The target was BolA-like protein 3 from Rhabditidae.

Target sequence: MIRSARQALFASFRLHSSCCGHELTAAEQKMKEMLEKGIEGCTKVEVHDISNGCGSMYDVVVEATSFKGKAKVAQHKIVTGILREQIKDMHGLTIKTKAAS

Starting nanobody sequence, numbered sequentially rather than by an antibody scheme: EVQLVESGGGLVQPGGSLRLSCAASGRLSSASTMAWYRQAPGKGRELVAGIFLGDMINYADSVKGRFTISRDNAKNTLYLQMNSLRPEDTAVYYCAASRRFVIALRGSGDGLFDYWGQGTLVTVSS

A model of the two together, with the target as the first chain:
């Protein structure tokens, strides 16, 4: 699995969150709950610290039925609007959204 | 696959101006994120400016009011207009891009951007 070597810098701290029942940090849990409450029709919300536990970079995945018919930029702006206060203290954020069927 | 090629670097006096360009080849959508980073000798790479969410722009505090980032989506080219240059702006300037939607506010960009150019040197000196 060749791509895993390039991901290992960040994936080594994700080992527990993806397959071993890793507990979300308080920050991850808070943001997950904010997105679930703020976005109608959520079918998937994932928030993962990708900064080795430093709380400075996050990956966010949201699937929701309410995203149907919206451009990707509009979907992303909904997510960043909900998280705007948390984003202020981050170094960075990656976002993936999908309209759920 | 995406390739990024920076140009426009050079030697300039303090107070001078330069315009950097970053031509992207390959497939980048208008929704993709592009940014400028720089690395001074002996220092870590740092964010200079980025364009996110199609129109959201972030500048490092040290360059606000002096630098202007812009993007021509039809040409798939990112620009950095650098005015009122200071010796502290001396660095290799890198273009970065991601196919994912990224917001970069500070830091080196490691883990956020997938594609990096080879860099263009800017030297600000009398």

Every structure and binding outcome here came from prediction, and none was measured.

The first candidate combined the binder mutations A31S in CDR1, N58H in CDR2 and G109A in CDR3. Its predicted affinity was essentially unaltered, so the starting design remained the running best. None of the original residues had steadily touched the target. Afterward, Ser31 grazed target Val73, Ala109 grazed target Met57, His91 and Gly92, and His58 stayed clear. Elsewhere CDR3 gained some contacts and lost others, which may have balanced out.

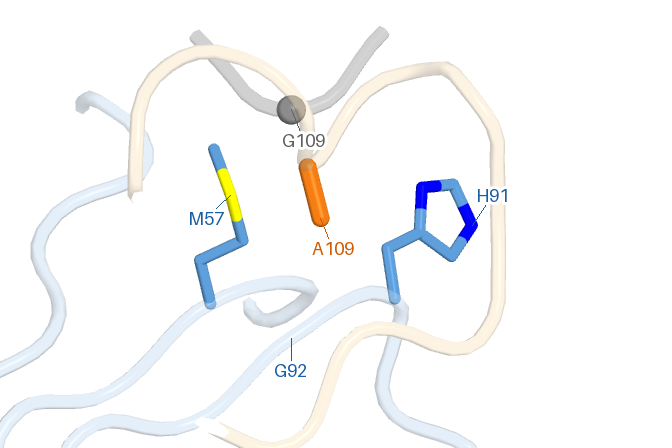
G109A beside target Met57, His91 and Gly92, with the old side chain in gray, the new one in orange and target residues in blue. Throughout, dashed lines are the polar contacts of just the one model drawn; only those that persist from model to model count as bonds in the text.

Next came R100T, R106D and G111L, all in CDR3. Together they were expected to weaken binding. Binder Arg106 had lain against target His91 and hydrogen-bonded to the backbone of target Lys88 and Met90, while the other two positions made only glancing contact. Aspartate cannot donate such side-chain bonds, but the variant could not be placed reliably on the target, and no single mutation could be blamed.

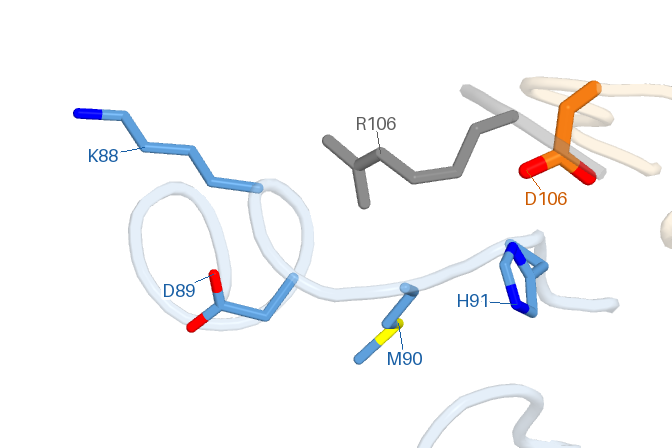
R106D with target Lys88, Asp89, Met90 and His91.

With F101M in CDR3, affinity for the target was predicted to decrease. Binder Phe101 had rested against His76 on a target helix while its backbone paired with Ile95 on a target strand. No dependable binding arrangement emerged for the variant. Flexible methionine may have anchored the loop less well than an aromatic ring, at least in this version of the binder.

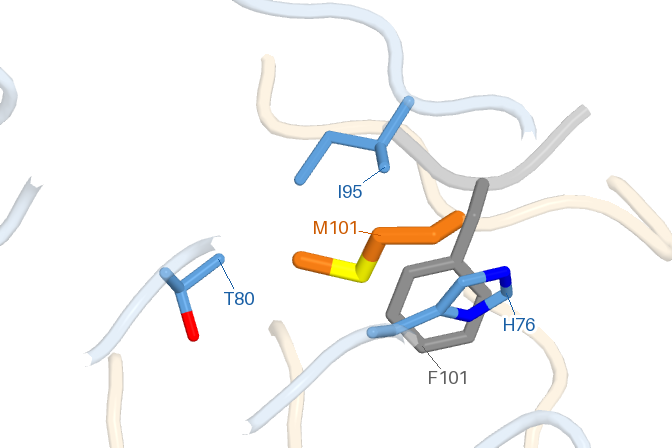
F101M with target His76, Thr80 and Ile95.

The modelled interaction of the CDR3 variant R106P lost a great deal of strength against the running best. Besides its side-chain contacts, binder Arg106 had paired backbone to backbone with target His91. Proline lacks an amide hydrogen and restricts the chain's shape, so it plausibly disrupted that pairing, although the resulting complex was too uncertain to show this.

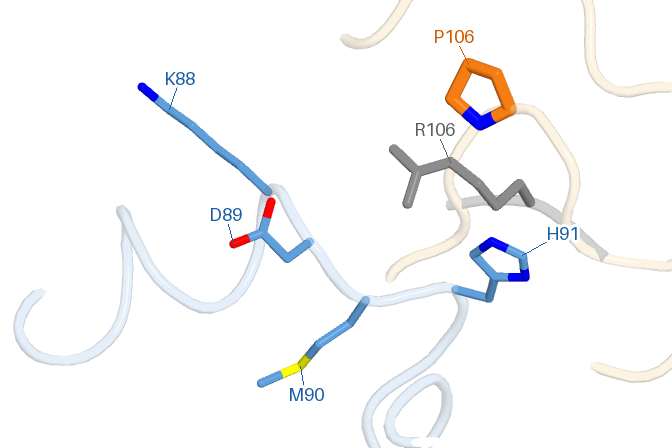
R106P beside the target stretch from Lys88 to His91.

Another candidate joined T33P in CDR1, F52Y in CDR2 and G109A in CDR3. Its predicted affinity was greatly improved, and it became the running best. Where glycine had made no lasting contact, Ala109 set its methyl group against target Met57. Binder Ala31, Val102 and Ser108 also engaged target Val73, Thr94 and His91, respectively, though binder Ile103 and Arg106 shed some contacts. Pro33 and Tyr52, like their predecessors, had no steady target partner. Since G109A had brought no gain in different company, they may have helped by shaping the loops, but the credit belonged to the trio.

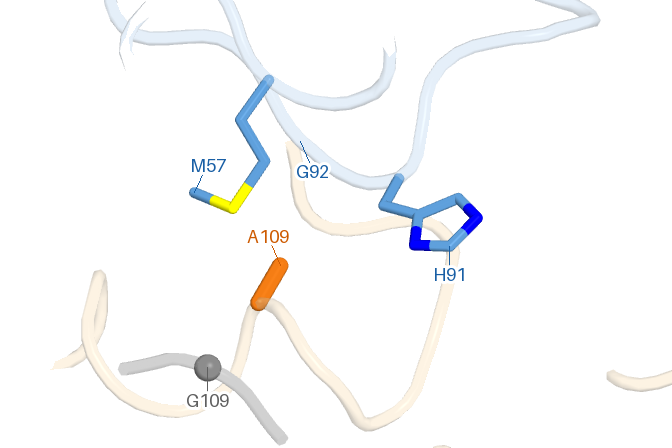
G109A with target Met57, His91 and Gly92.

On this new background, A31S in CDR1 was expected to leave binding about as it was. Alanine and serine both leaned on target Val73, and binder Phe101 picked up a contact with target Lys72. The site apparently accepted either small side chain, and the mutation was not kept.

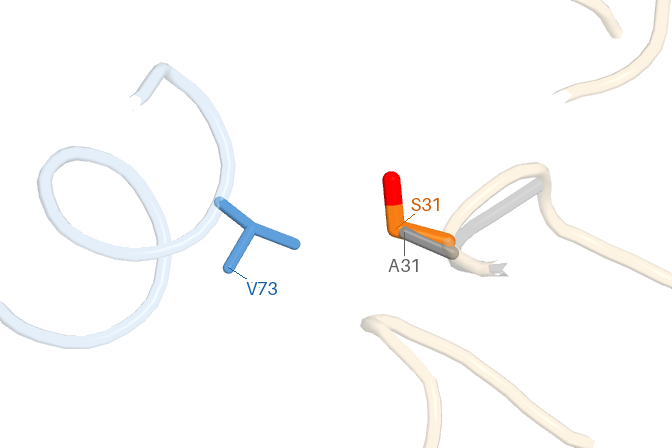
A31S next to target Val73.

With L112V in CDR3, affinity was predicted to fall sharply. Binder Leu112 had covered target Met57, Gly92 and Thr94, whereas valine only brushed Met57. Valine is also hydrophobic but a carbon shorter, so reach across these strands seemed to matter. New contacts from binder Arg106 and Ala109 did not compensate.

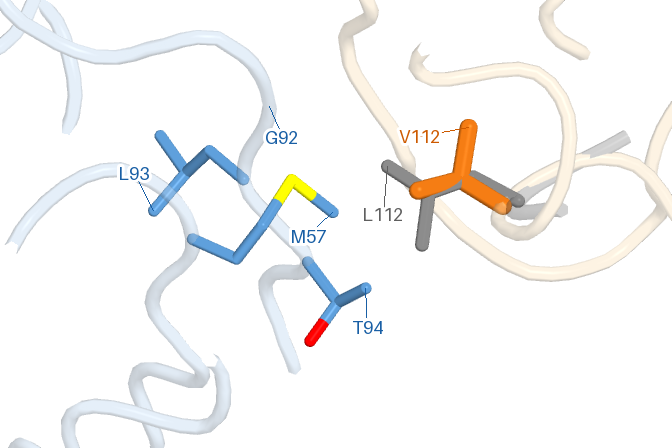
L112V with target Met57, Gly92, Leu93 and Thr94.

The computed interaction of the CDR3 variant I103Q was far weaker than that of the running best. Binder Ile103 had met target Leu93 through both side-chain packing and backbone hydrogen bonding. The variant had no trustworthy placement, but a polar amide probably made a poor partner for leucine, which cannot replace the hydrogen bonds that glutamine gives up on leaving water.

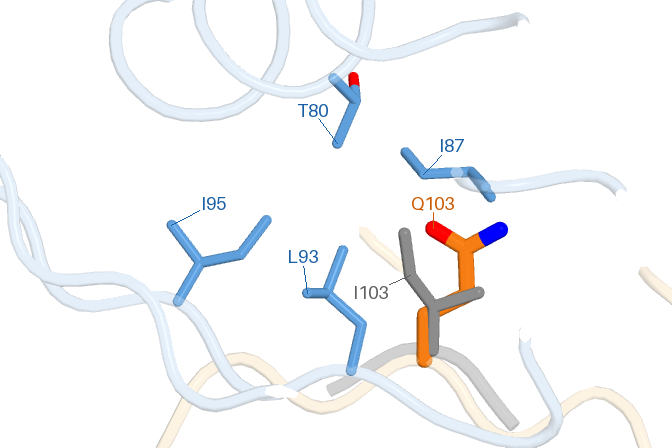
I103Q among target Thr80, Ile87, Leu93 and Ile95.

A31S in CDR1 was then combined with L105R and R106G in CDR3. Predicted affinity was compromised. Ser31 still touched target Val73. Arg105 preserved leucine's contact with target Ile87, added a hydrogen bond to that residue's backbone and leaned on target His91. Gly106 retained the backbone pairing with His91 but had no side chain to lay against it. That loss, greater loop flexibility or the new charge at position 105 could each have contributed.

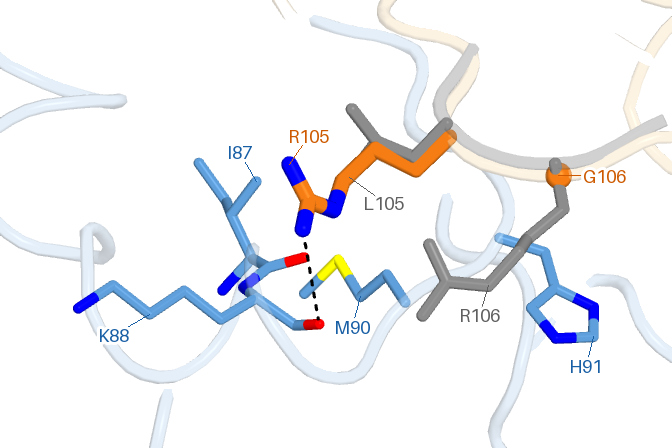
L105R and R106G with target Ile87, Lys88, Met90 and His91.

L53Y in CDR2, together with I103H and R106V in CDR3, was expected to weaken binding severely. Binder Leu53 had sat against Lys77 and Thr80 of the target helix, while Ile103 and Arg106 had held target Leu93 and His91. Introducing rings at the first two sites and a short, branched residue at the third may have disturbed helix and strand contacts at once. Without a reliable complex or single mutations, the effects could not be separated.

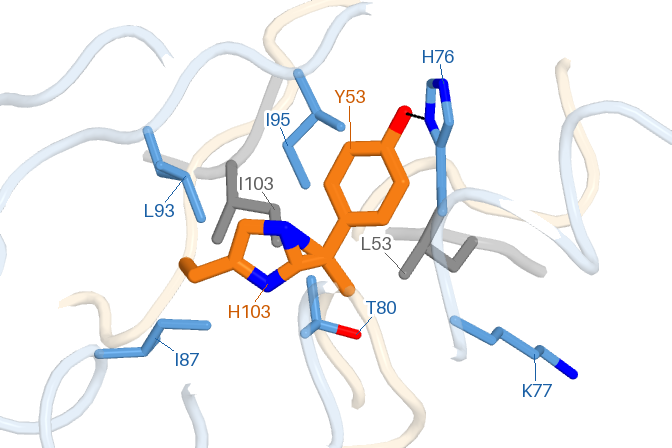
I103H and L53Y with target His76, Lys77, Thr80, Ile87, Leu93 and Ile95.

With G54V in CDR2, affinity for the target was predicted to increase. Glycine had offered no stable contact, whereas valine nestled against target Val73, which binder Ala31 no longer touched. The branched hydrophobic group probably covered this spot on the helix better than alanine's methyl had. G54V joined the running best.

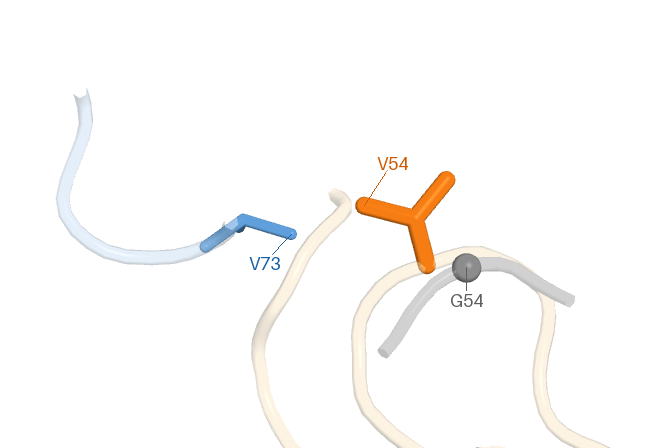
G54V next to target Val73.

The modelled interaction of the CDR3 variant L105T lost strength against the running best. Threonine kept the backbone pairing with target His91 and added hydrogen bonds to the backbone of target Met90 and His91, but gave up leucine's packing against target Ile87. The hydrophobic contact appeared to be worth more, perhaps because new hydrogen bonds largely replace ones already made with water.

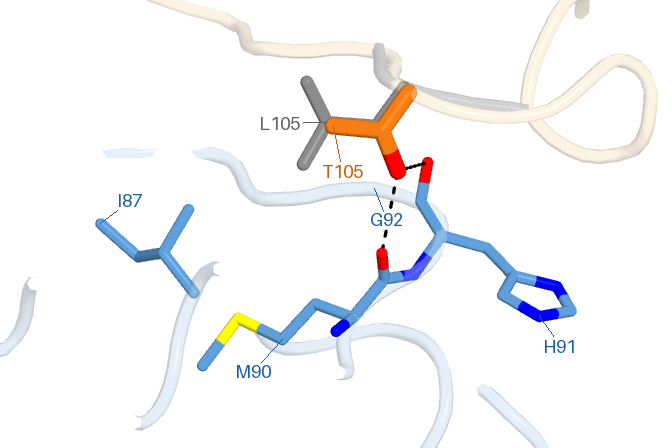
L105T with target Ile87, Met90, His91 and Gly92.

For A104H in CDR3, predicted affinity was badly compromised. Histidine, like alanine, only skimmed target His91 and Gly92. The differences lay nearby, where binder Ser108 lost its hydrogen bond to target His91 and binder Leu112 came away from target Gly92. The larger ring may have pushed the loop out of shape, suggesting that even a lightly contacting residue can need to stay small.

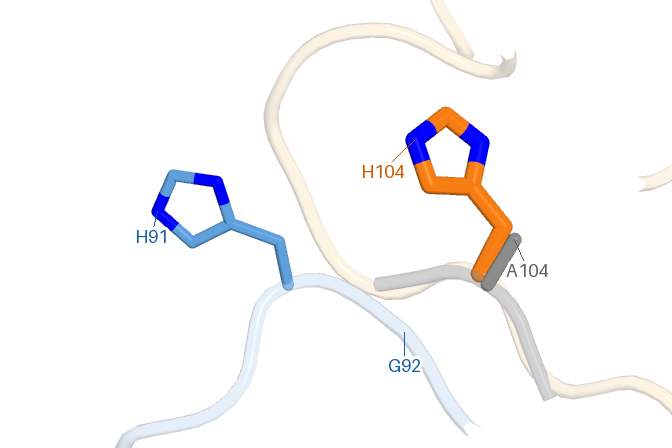
A104H beside target His91 and Gly92.

L105Y in CDR3 was expected to weaken binding greatly. Tyrosine maintained both the packing against target Ile87 and the backbone pairing with target His91, and it also pressed against His91. These contacts did not explain the loss.

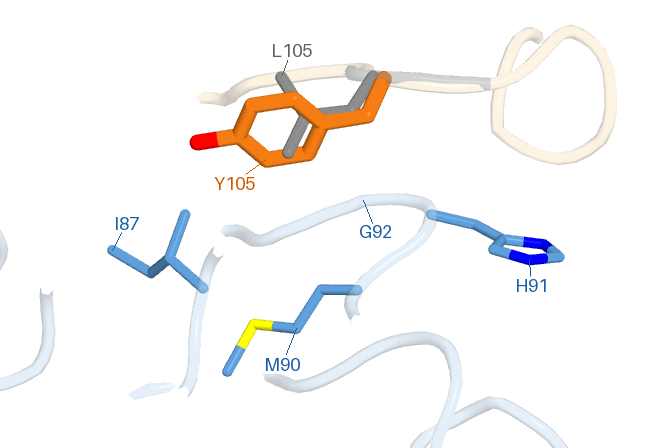
L105Y with target Ile87, Met90, His91 and Gly92.

With S108R in CDR3, affinity was predicted to stay about level. Serine's hydrogen bond to target His91 disappeared, and arginine made only faint contact with target Met57 and His91. Meanwhile, binder Arg106 regained its bonds to the backbone of target Lys88 and Met90. The exchange may have been roughly even, and the running best kept serine.

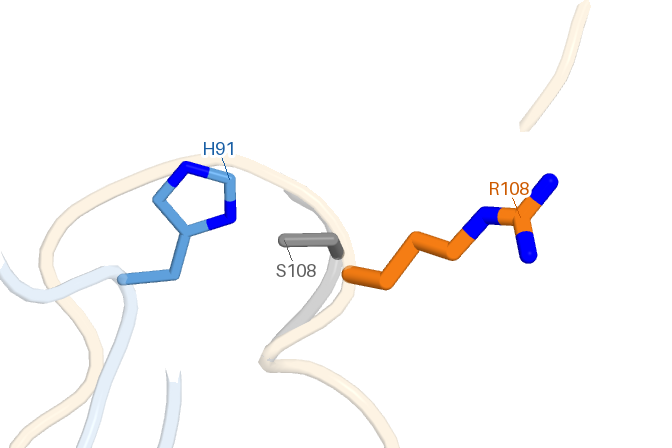
S108R next to target His91.

The computed interaction of the CDR3 variant A109W was weaker than that of the running best. In that design Ala109 only lightly touched target Met57, His91 and Gly92, whereas tryptophan spread over target Ile50 and Met57. Binder Arg106 again reached the backbone of target Lys88 and Met90, but binder Ser108 let go of His91. A similar exchange had been neutral with S108R, so accommodating the bulky ring may have carried a cost of its own.

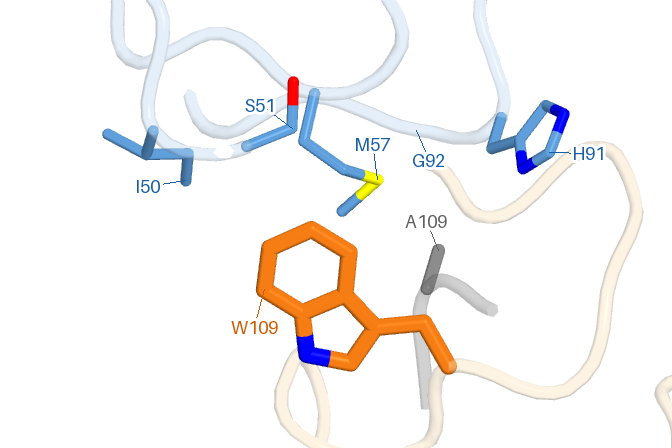
A109W with target Ile50, Ser51, Met57, His91 and Gly92.

For N58H alone in CDR2, predicted affinity was improved, and the mutation was carried forward. Neither asparagine nor histidine consistently reached the target, so direct contacts offered no explanation. The same mutation had been part of the neutral first candidate, where its companions or the different background may have hidden an indirect effect.

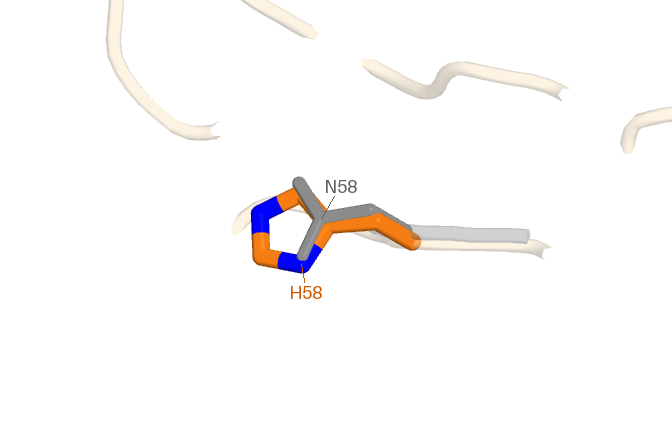
N58H, with no target residue near enough to be drawn.

F101M in CDR3 was then tried on the updated running best. It was expected to improve binding, and it was kept. Methionine reproduced phenylalanine's packing against target His76 and Ile95 and its backbone pairing with Ile95, while contact with target Thr94 passed from binder Val102 to Leu112. This mutation had been unfavorable in the starting design. The intervening mutations may have steadied the interface enough for a flexible side chain to settle in, though the contacts alone did not account for the reversal.

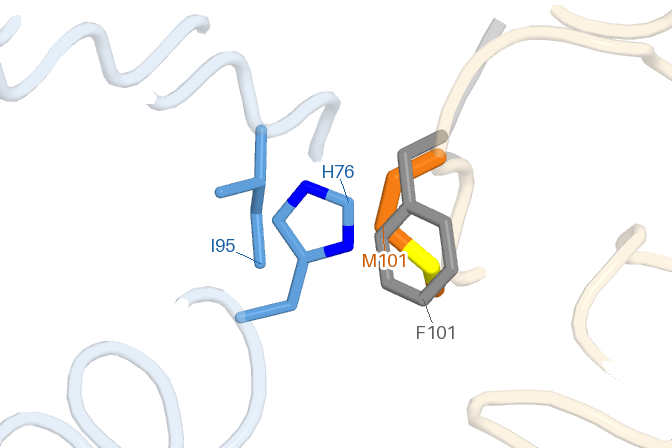
F101M with target His76 and Ile95.

The best design overall carried T33P, F52Y, G54V, N58H, F101M and G109A. It was predicted to bind far better than the starting nanobody, and its interface was modelled with confidence.

Final sequence: EVQLVESGGGLVQPGGSLRLSCAASGRLSSASPMAWYRQAPGKGRELVAGIYLVDMIHYADSVKGRFTISRDNAKNTLYLQMNSLRPEDTAVYYCAASRRMVIALRGSADGLFDYWGQGTLVTVSS

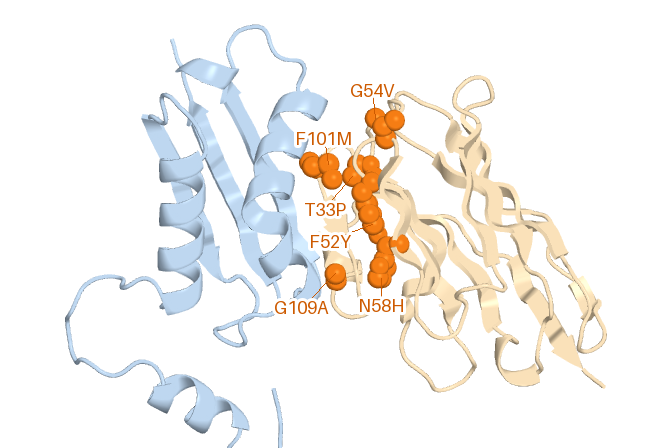
The whole final complex, with the target in pale blue, the binder in pale orange and side chains that differ from the start as orange spheres.

For this target, the predictions favored a CDR3 whose backbone paired with target Ile95, Leu93 and His91 through binder positions 101, 103, 105 and 106. Aliphatic side chains of suitable size supported that pairing: binder Ile103 against target Leu93, Leu105 against target Ile87, and Leu112 across target Gly92 to Thr94. Every candidate that replaced binder Arg106 fared worse. Alanine was preferred to bulky rings at positions 104 and 109, position 108 accepted serine or arginine, and methionine was favored at 101 only after other mutations were in place.

On the target helix, the predictions favored hydrophobic cover from binder Leu53 and Val54, alongside a salt bridge from binder Asp55 to target Lys77 that was never varied. Away from direct contact, they favored binder His58, and Pro33 and Tyr52 in combination with Ala109. They argued against proline at 106, polar replacements at 103, threonine or tyrosine at 105, and a shorter side chain at 112, even where a variant gained new contacts.